The binder covers a mostly helical surface of the CdiI immunity protein domain-containing protein from Clostridium, where exposed hydrophobic side chains lie among charged ones beside a loop. It is an 87-residue minibinder that meets this surface mainly through its third and fourth helices. All structures here are computer predictions, and the outcomes are calculated from their interfaces rather than measured.

Target: MEQNNKIVYFFDSYYLMLDYDQTLNQIVIEFIENETEETTNEIIRQMKKVLNNTESQEKALNEIITNCIEMNTTPEKMIKIIREIFNEFKSVKELS

Starting binder, the first working design: SKRLALKLKDFLKEKLEEYLKKNPNDKGVDKETVLNVIEGIYEIVKKEPEFTQETVVNALRKFKDVLSEEAKKLLVRIIIEFFRQQR

In silico complex, binder last:
């Protein structure tokens, strides 16, 4: 749980809003605007670690899925979702 | 803070009542169950050293197994609205 806790928080509080006509760009911008710089740096660090650490990756993805309030997906789908989110964070930070 | 936790509890109850008035046929949102969870969130949050959106969402997560998908989504939305109004 404490590992990848900012990823879980993003899914619980921001990613859900995709069901309500918000885009990934919008929810990432809201996260950066509403959360501390420390939290933003930490979620980026957590996502990078998950994406780069292939040996423990599936275990980490399953823990994230299990710990989210409501997440119905597979590790295979989750890694693709996390890569999209990470790329969006990188894009938004570079344009700002 | 117990004062902020009480304010949150009252807000969650108010918004639940408003939702149920507008959505009388939503069988996925059981009033008694959600009211009990709101009280549980209050009991956890009042003990926390920091009063933040993340702290409150973490408290809700402890009750995810007793809530329907609809009730979980509703409570998350109301929590987010509460903190948006505090800014």
């Amino acid at each position: 749980m404490e590992q990848n806790n900012k990823i879980v928080y993003f899914f619980d509080s921001y990613y859900l809003m995709l069901d309500y006509d918000q885009t990934l760009n919008q929810i990432v911008i809201e996260f950066i605007e509403n959360e501390t710089e420390e939290t933003t740096n930490e979620i980026i660090r957590q996502m990078k670690k998950v994406l780069n650490n292939t040996e423990s990756q599936e275990k980490a993805l399953n823990e994230i899925i299990t710990n989210c309030i409501e997440m119905n997906t597979t590790p295979e789908k989750m890694i693709k979702i996390i890569r999209e989110i990470f790329n969006e964070f990188k894009s938004v930070k570079e344009l700002s | 803070s117990k004062r902020l936790a009480l304010k949150l509890k009252d807000f969650l109850k108010e918004k639940l009542e408003e939702y149920l008035k507008k959505n009388p046929n939503d069988k996925g949102v059981d009033k008694e169950t959600v009211l009990n969870v709101i009280e549980g969130i209050y009991e956890i949050v009042k003990k926390e050293p920091e009063f933040t959106q993340e702290t409150v969402v973490n408290a809700l997560r402890k009750f995810k197994d007793v809530l329907s998908e609809e009730a979980k989504k509703l409570l998350v939305r109301i929590i987010i609205e509460f903190f948006r109004q505090q800014r």

Q: The first trial makes R61L in binder helix 3, with E69N, K72E and R77L in helix 4. How does it fare?

A: It is a far poorer predicted binder, with no reliable placement on the target. In the working design, binder Arg61 forms a salt bridge with target Asp12, and binder Lys72 forms one with target Glu70. Leucine cannot keep the first, and glutamate could turn the second into repulsion. Both are plausible causes, though neither is isolated.

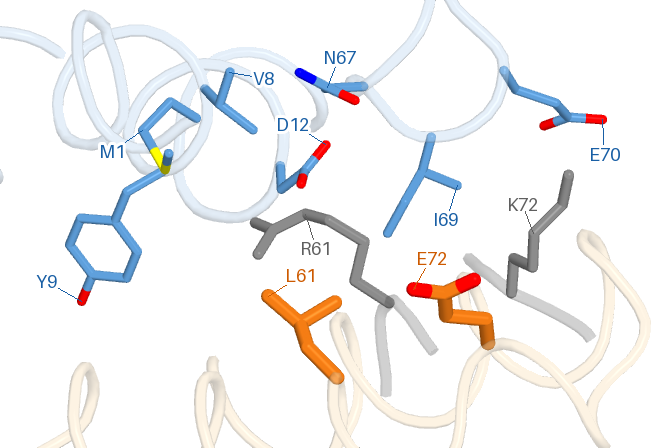
R61L and K72E near target Asp12, Ile69 and Glu70, with old side chains gray, new ones orange and target residues blue. These views use one predicted model apiece and draw its polar contacts as dashes; a bond that most other predictions lack is treated as absent in the text.

Q: What does K73W do in helix 4?

A: Predicted binding is about unchanged, and the edit is not kept. Binder Lys73 rests against target Leu16, while tryptophan touches both Leu16 and Tyr20. The position seems to accept a large uncharged side chain, but the extra reach brings no evident gain.

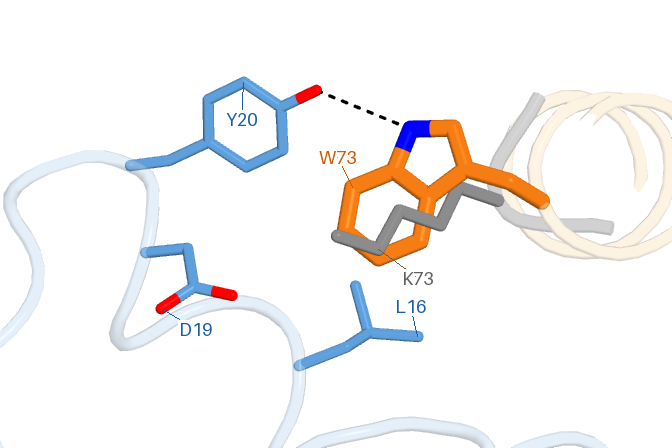
K73W beside target Leu16, Asp19 and Tyr20.

Q: What happens with E54Y in helix 3 and I80L in helix 4?

A: The pair is predicted to impair binding. Binder Tyr54 still lies against target Lys6 and Tyr9 and adds a hydrogen bond to Asn5, but gives up the glutamate's salt bridge with Lys6. Binder Leu80 touches target Ser13 as isoleucine did, while binder Arg87 loses its hydrogen bond to target Asn34. The missing charge pair may matter, but either edit could contribute.

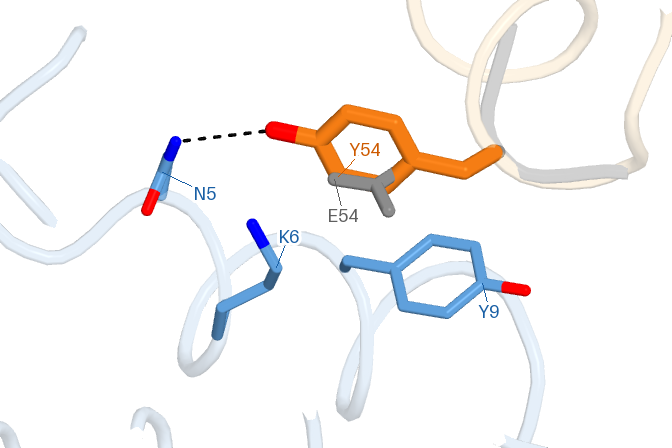
E54Y beside target Asn5, Lys6 and Tyr9.

Q: How do R61Y, K64V, K72V and R87Q fare together?

A: Predicted binding is greatly impaired, and the arrangement of the complex becomes uncertain. Besides their salt bridges, binder Arg61 and Lys72 donate hydrogen bonds to the target backbone at Asn67 and Ile69, and binder Lys64 does so at Thr66 and Cys68. Long, positively charged side chains suit such exposed backbone oxygens. Valine cannot bond to them at all, which may help explain the result.

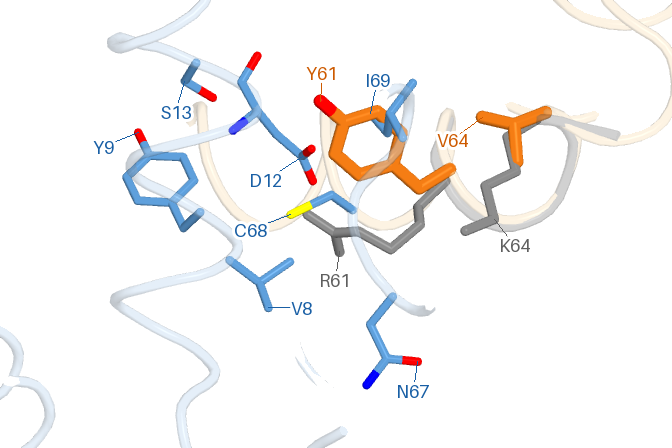
R61Y and K64V laid onto the earlier design's pose, near target Asp12, Asn67, Cys68 and Ile69.

Q: Next come L60I, E69D, R77K and R87L. What is the effect?

A: This is a much poorer predicted binder, with no trustworthy binding position. Isoleucine branches closer to the backbone than binder Leu60 and might fit differently against target Ile69. Binder Asp69 keeps a negative charge that sits near target Glu70 in the working design. The cause cannot be assigned, but mostly conservative edits can evidently add up to a large change.

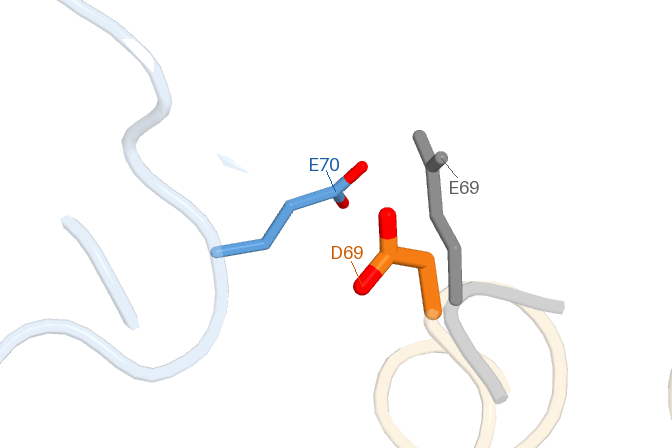
E69D beside target Glu70.

Q: What follows from K64Q in helix 3 and V76I in helix 4?

A: They are predicted to impair binding severely, leaving the binder without a dependable fit. Glutamine lacks the charge and some of the reach of binder Lys64, which bonds to the target backbone. Isoleucine adds bulk where binder Val76 meets target Leu16. Weaker bonding or crowding could be responsible.

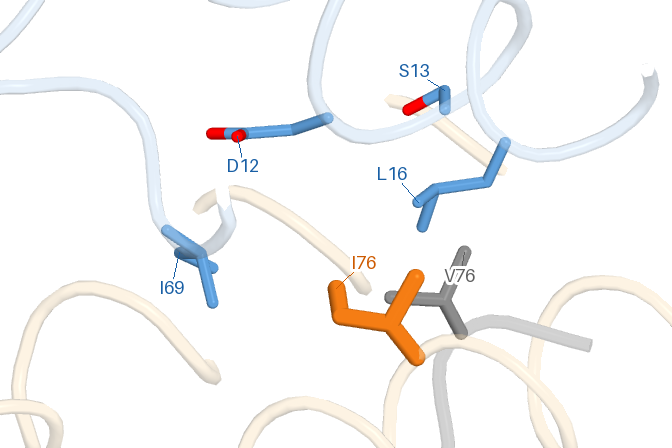
V76I near target Asp12, Ser13, Leu16 and Ile69.

Q: How does the design respond to R61I, with R87E at the binder's tail?

A: It becomes a far poorer predicted binder whose placement is unresolved. Isoleucine can offer neither the salt bridge to target Asp12 nor the backbone hydrogen bond to Asn67. That suggests position 61 needs more than a hydrophobic surface, although the charge reversal at binder position 87 may share responsibility.

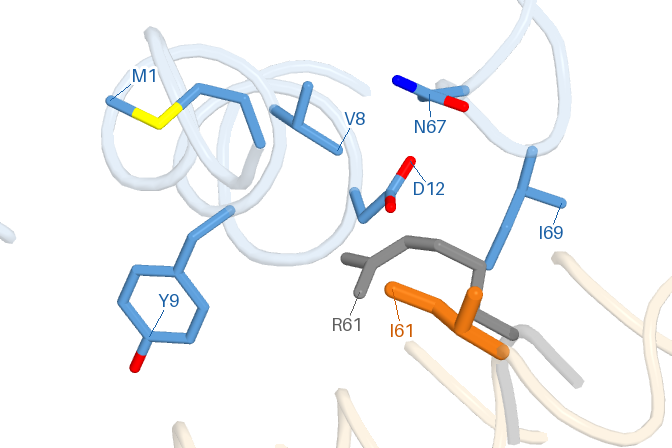
R61I near target Val8, Asp12, Asn67 and Ile69.

Q: What does R3Y do in binder helix 1?

A: It leaves predicted binding essentially as it was and is not carried forward. Neither arginine nor tyrosine makes lasting contact with the target here, which fits the indifference to charge and shape.

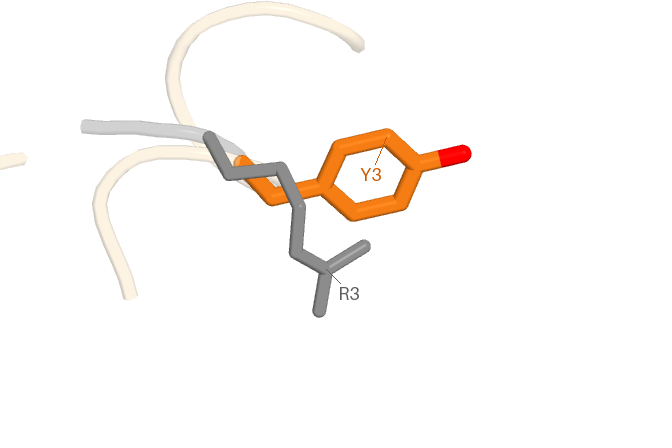
R3Y, with no target residue close enough to be drawn.

Q: What is the effect of E54A in helix 3?

A: This edit alone is predicted to impair binding greatly, and no convincing complex emerges. Binder Glu54 pairs with the charge of target Lys6 and lies against both Lys6 and Tyr9, whereas alanine is neutral and very short. Tyrosine, which kept the packing, accompanied a smaller setback, so both charge and side-chain length probably count.

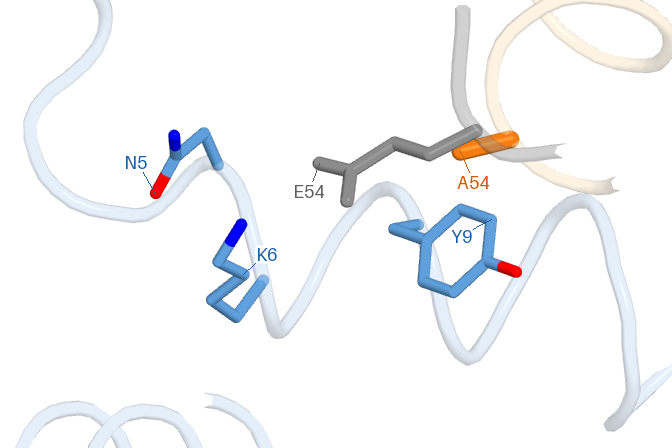
E54A beside target Asn5, Lys6 and Tyr9.

Q: How do Q53R and V57N, a turn apart in helix 3, fare?

A: The result is a much poorer predicted binder, despite new polar contacts. Binder Arg53 reaches target Glu30 and the Ser13 backbone, and touches Tyr9 without the glutamine's hydrogen bond. Binder Asn57 bonds to target Ser13 but loses the valine's packing on Tyr9. The salt bridge from binder Lys72 to target Glu70 also disappears. The new contacts apparently do not repay the disturbance to the old ones.

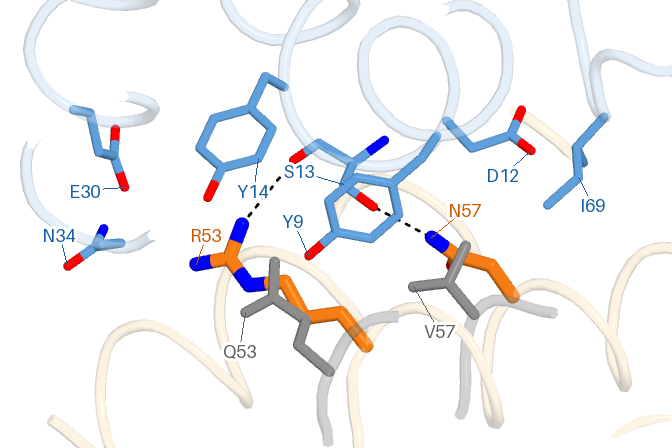
Q53R and V57N near target Tyr9, Asp12, Ser13 and Glu30.

Q: What comes of combining E54I, L60V, K64Q and R87S?

A: Predicted binding suffers heavily, and the binder's position cannot be established. The edits remove the charge facing target Lys6, shorten the side chain against Ile69 and replace the lysine that bonds to the Thr66 and Cys68 backbone. Given the E54A result, losing binder Glu54 may be a large part of the explanation.

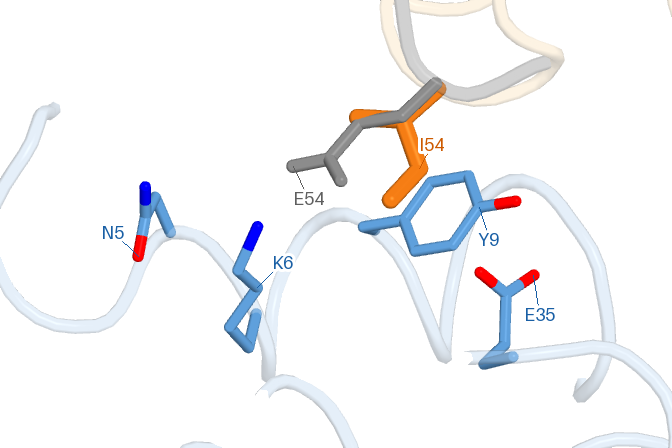
E54I laid onto the earlier design's pose, near target Lys6, Tyr9 and Glu35.

Q: What happens with K73I and R77K in helix 4?

A: This is a better predicted binder, and it becomes the working design. Binder Ile73 puts a hydrophobic side chain against target Leu16, a natural chemical match. Binder Lys77 touches target Met17, where the arginine touched Tyr20. Since tryptophan at 73 made little difference, the gain may reflect isoleucine's compact shape, the lysine, or both. It comes despite losing the hydrogen bond from binder Arg87 to target Asn34.

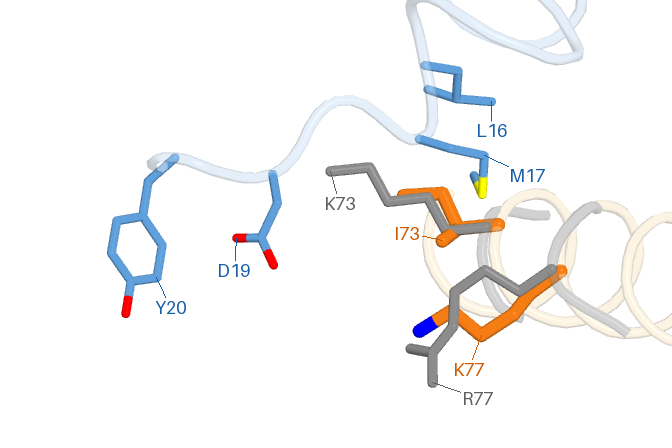
K73I and R77K beside target Leu16, Met17 and Tyr20.

Q: R61K and E69D each preserve charge. How do they fare?

A: Together they are predicted to impair binding sharply. Binder Lys61 keeps the bonds to target Asp12 and Asn67 but loses the arginine's packing on Val8 and Ile69, and binder Asp69 makes no lasting contact. Binder Leu60 also parts from target Ile69, and binder Lys64 loses its backbone hydrogen bonds. Arginine's length and flat tip may help seat this whole region, though E69D could contribute.

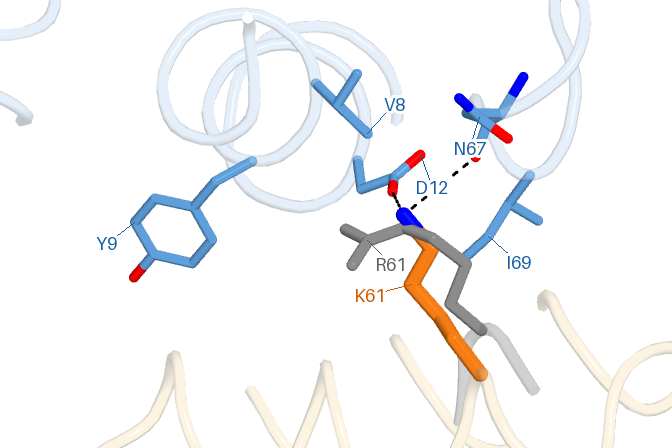
R61K near target Val8, Asp12, Asn67 and Ile69.

Q: What do V57M and E69D do together?

A: They give a poorer predicted binder. Binder Val57 sits against target Tyr9, whereas the longer, more flexible methionine only grazes Tyr9, Ser13 and Ile69. Binder Asp69 remains close to the like charge of target Glu70, much as glutamate was. Looser packing at 57 is the likelier cause, but is not tested separately.

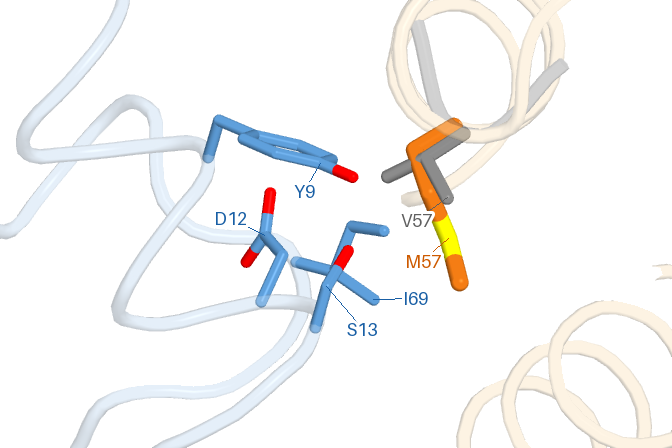
V57M near target Tyr9, Ser13 and Ile69.

Q: How does Q53V in helix 3 fare alone?

A: It is a far poorer predicted binder, with no settled position on the target. Binder Gln53 hydrogen-bonds to target Tyr9, which the short, nonpolar valine cannot do. The arginine variant also lacked this bond, supporting the inference that it matters.

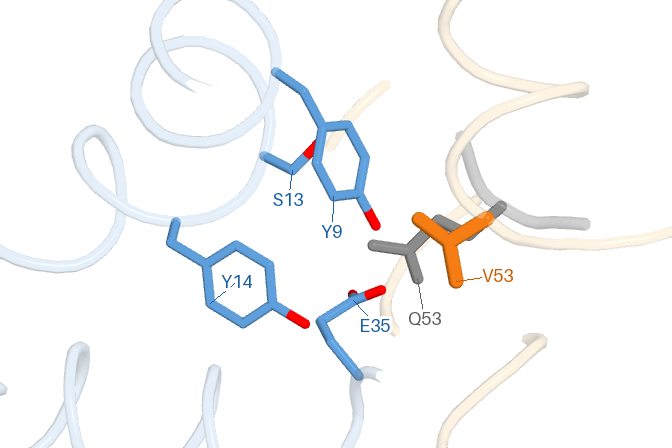
Q53V near target Tyr9, Ser13, Tyr14 and Glu35.

Q: What does E69S do in helix 4?

A: It is predicted to improve binding and joins the working design. Binder Glu69 held a negative charge beside target Glu70, while serine's neutral hydroxyl hydrogen-bonds to that residue. Trading repulsion for a bond probably explains the gain. Aspartate retained the charge, and asparagine, though neutral, was tried only alongside edits that removed salt bridges.

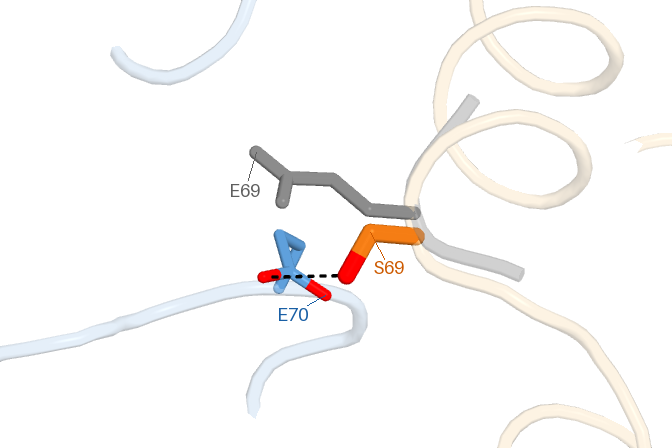
E69S beside target Glu70.

Q: What follows from Q53Y and V57I in helix 3?

A: Predicted binding is greatly impaired, and the modelled placement is unreliable. Both edits enlarge binder side chains that meet target Tyr9. Tyrosine may be unable to reproduce the glutamine's hydrogen bond, and isoleucine may crowd the ring, but their effects cannot be separated.

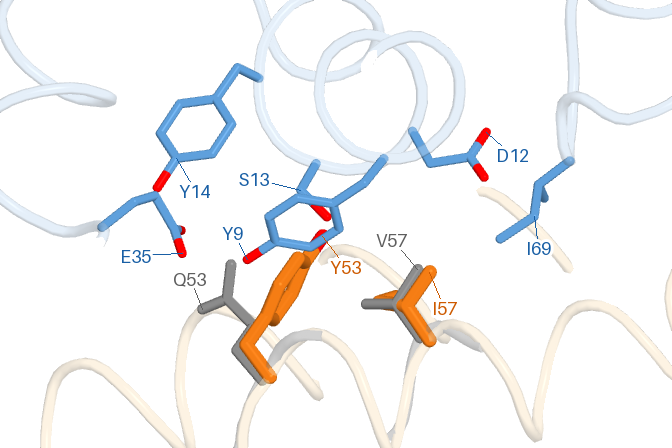
Q53Y and V57I laid onto the earlier design's pose, near target Tyr9, Ser13 and Ile69.

Q: How do K9R in helix 1, P49G and E50K in a loop, and V66L in helix 3 fare?

A: They make a better predicted binder, and all are carried forward. None of these positions touches the target consistently, before or after, and a salt bridge between binder Arg84 and target Glu30 is lost. The contacts do not explain the gain, which might come from the binder's own shape or overall charge.

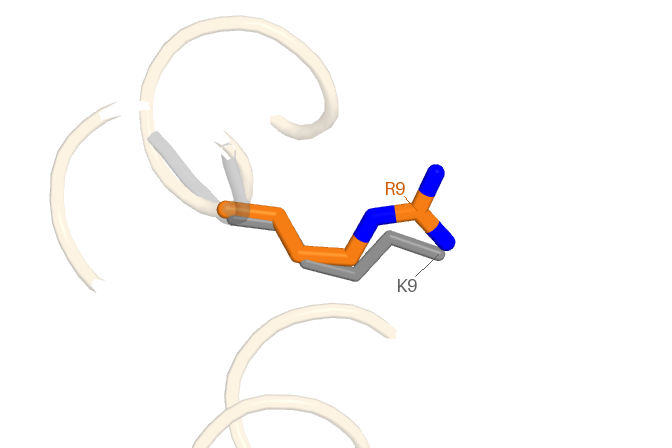
K9R, with no target residue close enough to be drawn.

Q: What is the effect of L60V in helix 3 and I80Q in helix 4?

A: The pair is predicted to impair binding greatly. Binder Val60 still touches target Ile69, but polar Gln80 only brushes Ser13 and Met17, where isoleucine sat firmly. Binder Gln53 loses its hydrogen bond to target Tyr9, and binder Val76 parts from target Ile69. Reduced hydrophobic packing may let the binder shift, with either edit contributing.

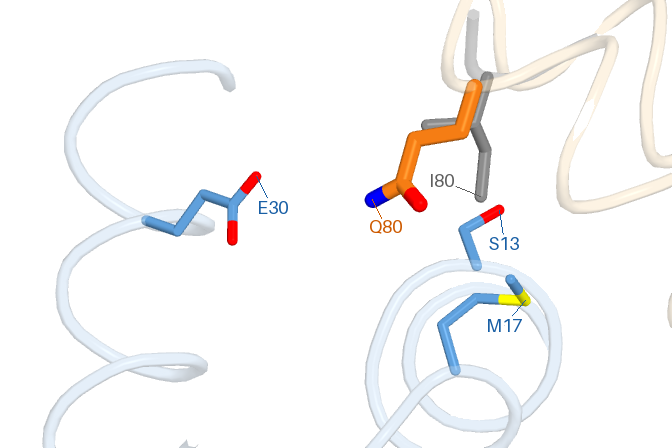
I80Q near target Ser13, Met17 and Glu30.

The best design overall carries K9R, P49G, E50K, V66L, E69S, K73I and R77K. It is a far better predicted binder than the start, and its interface is modelled with confidence.

Final binder: SKRLALKLRDFLKEKLEEYLKKNPNDKGVDKETVLNVIEGIYEIVKKEGKFTQETVVNALRKFKDLLSSEAKILLVKIIIEFFRQQR

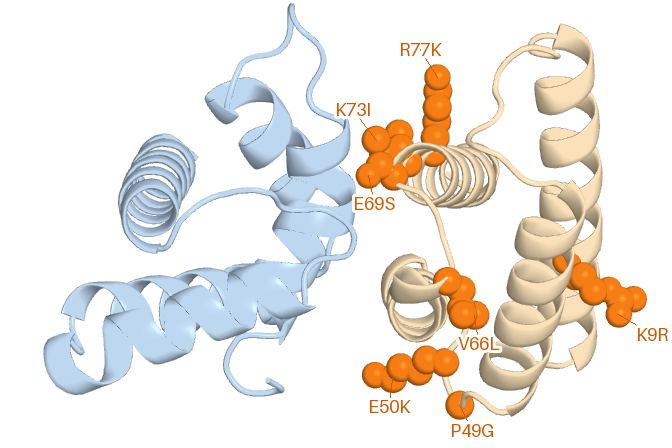
The final complex, with the target pale blue, the binder pale orange and side chains that differ from the start as orange spheres.

Against this target, the predictions favor a close fit around its Tyr9, with binder Gln53 supplying a hydrogen bond, Val57 compact packing, and Glu54 both packing and a salt bridge to target Lys6. Single edits give the clearest support for Gln53 and Glu54. The predictions also favor long, positive side chains along the target's Thr66 to Glu70 stretch: binder Arg61, Lys64 and Lys72 bond to its backbone, with Arg61 pairing with target Asp12 and Lys72 with Glu70. A small, neutral hydrogen-bond donor suits binder position 69. Hydrophobic binder Leu60, Ile73, Val76 and Ile80 cover target Ile69, Leu16, Met17 and Ser13, although the evidence for these and for the basic residues comes from combined edits.

The predictions argue against an acidic residue facing target Glu70, against removing the salt bridges, and against resizing the side chains around target Tyr9. They also discourage trading established packing for new polar contacts, or assuming that a swap is harmless because it keeps the charge.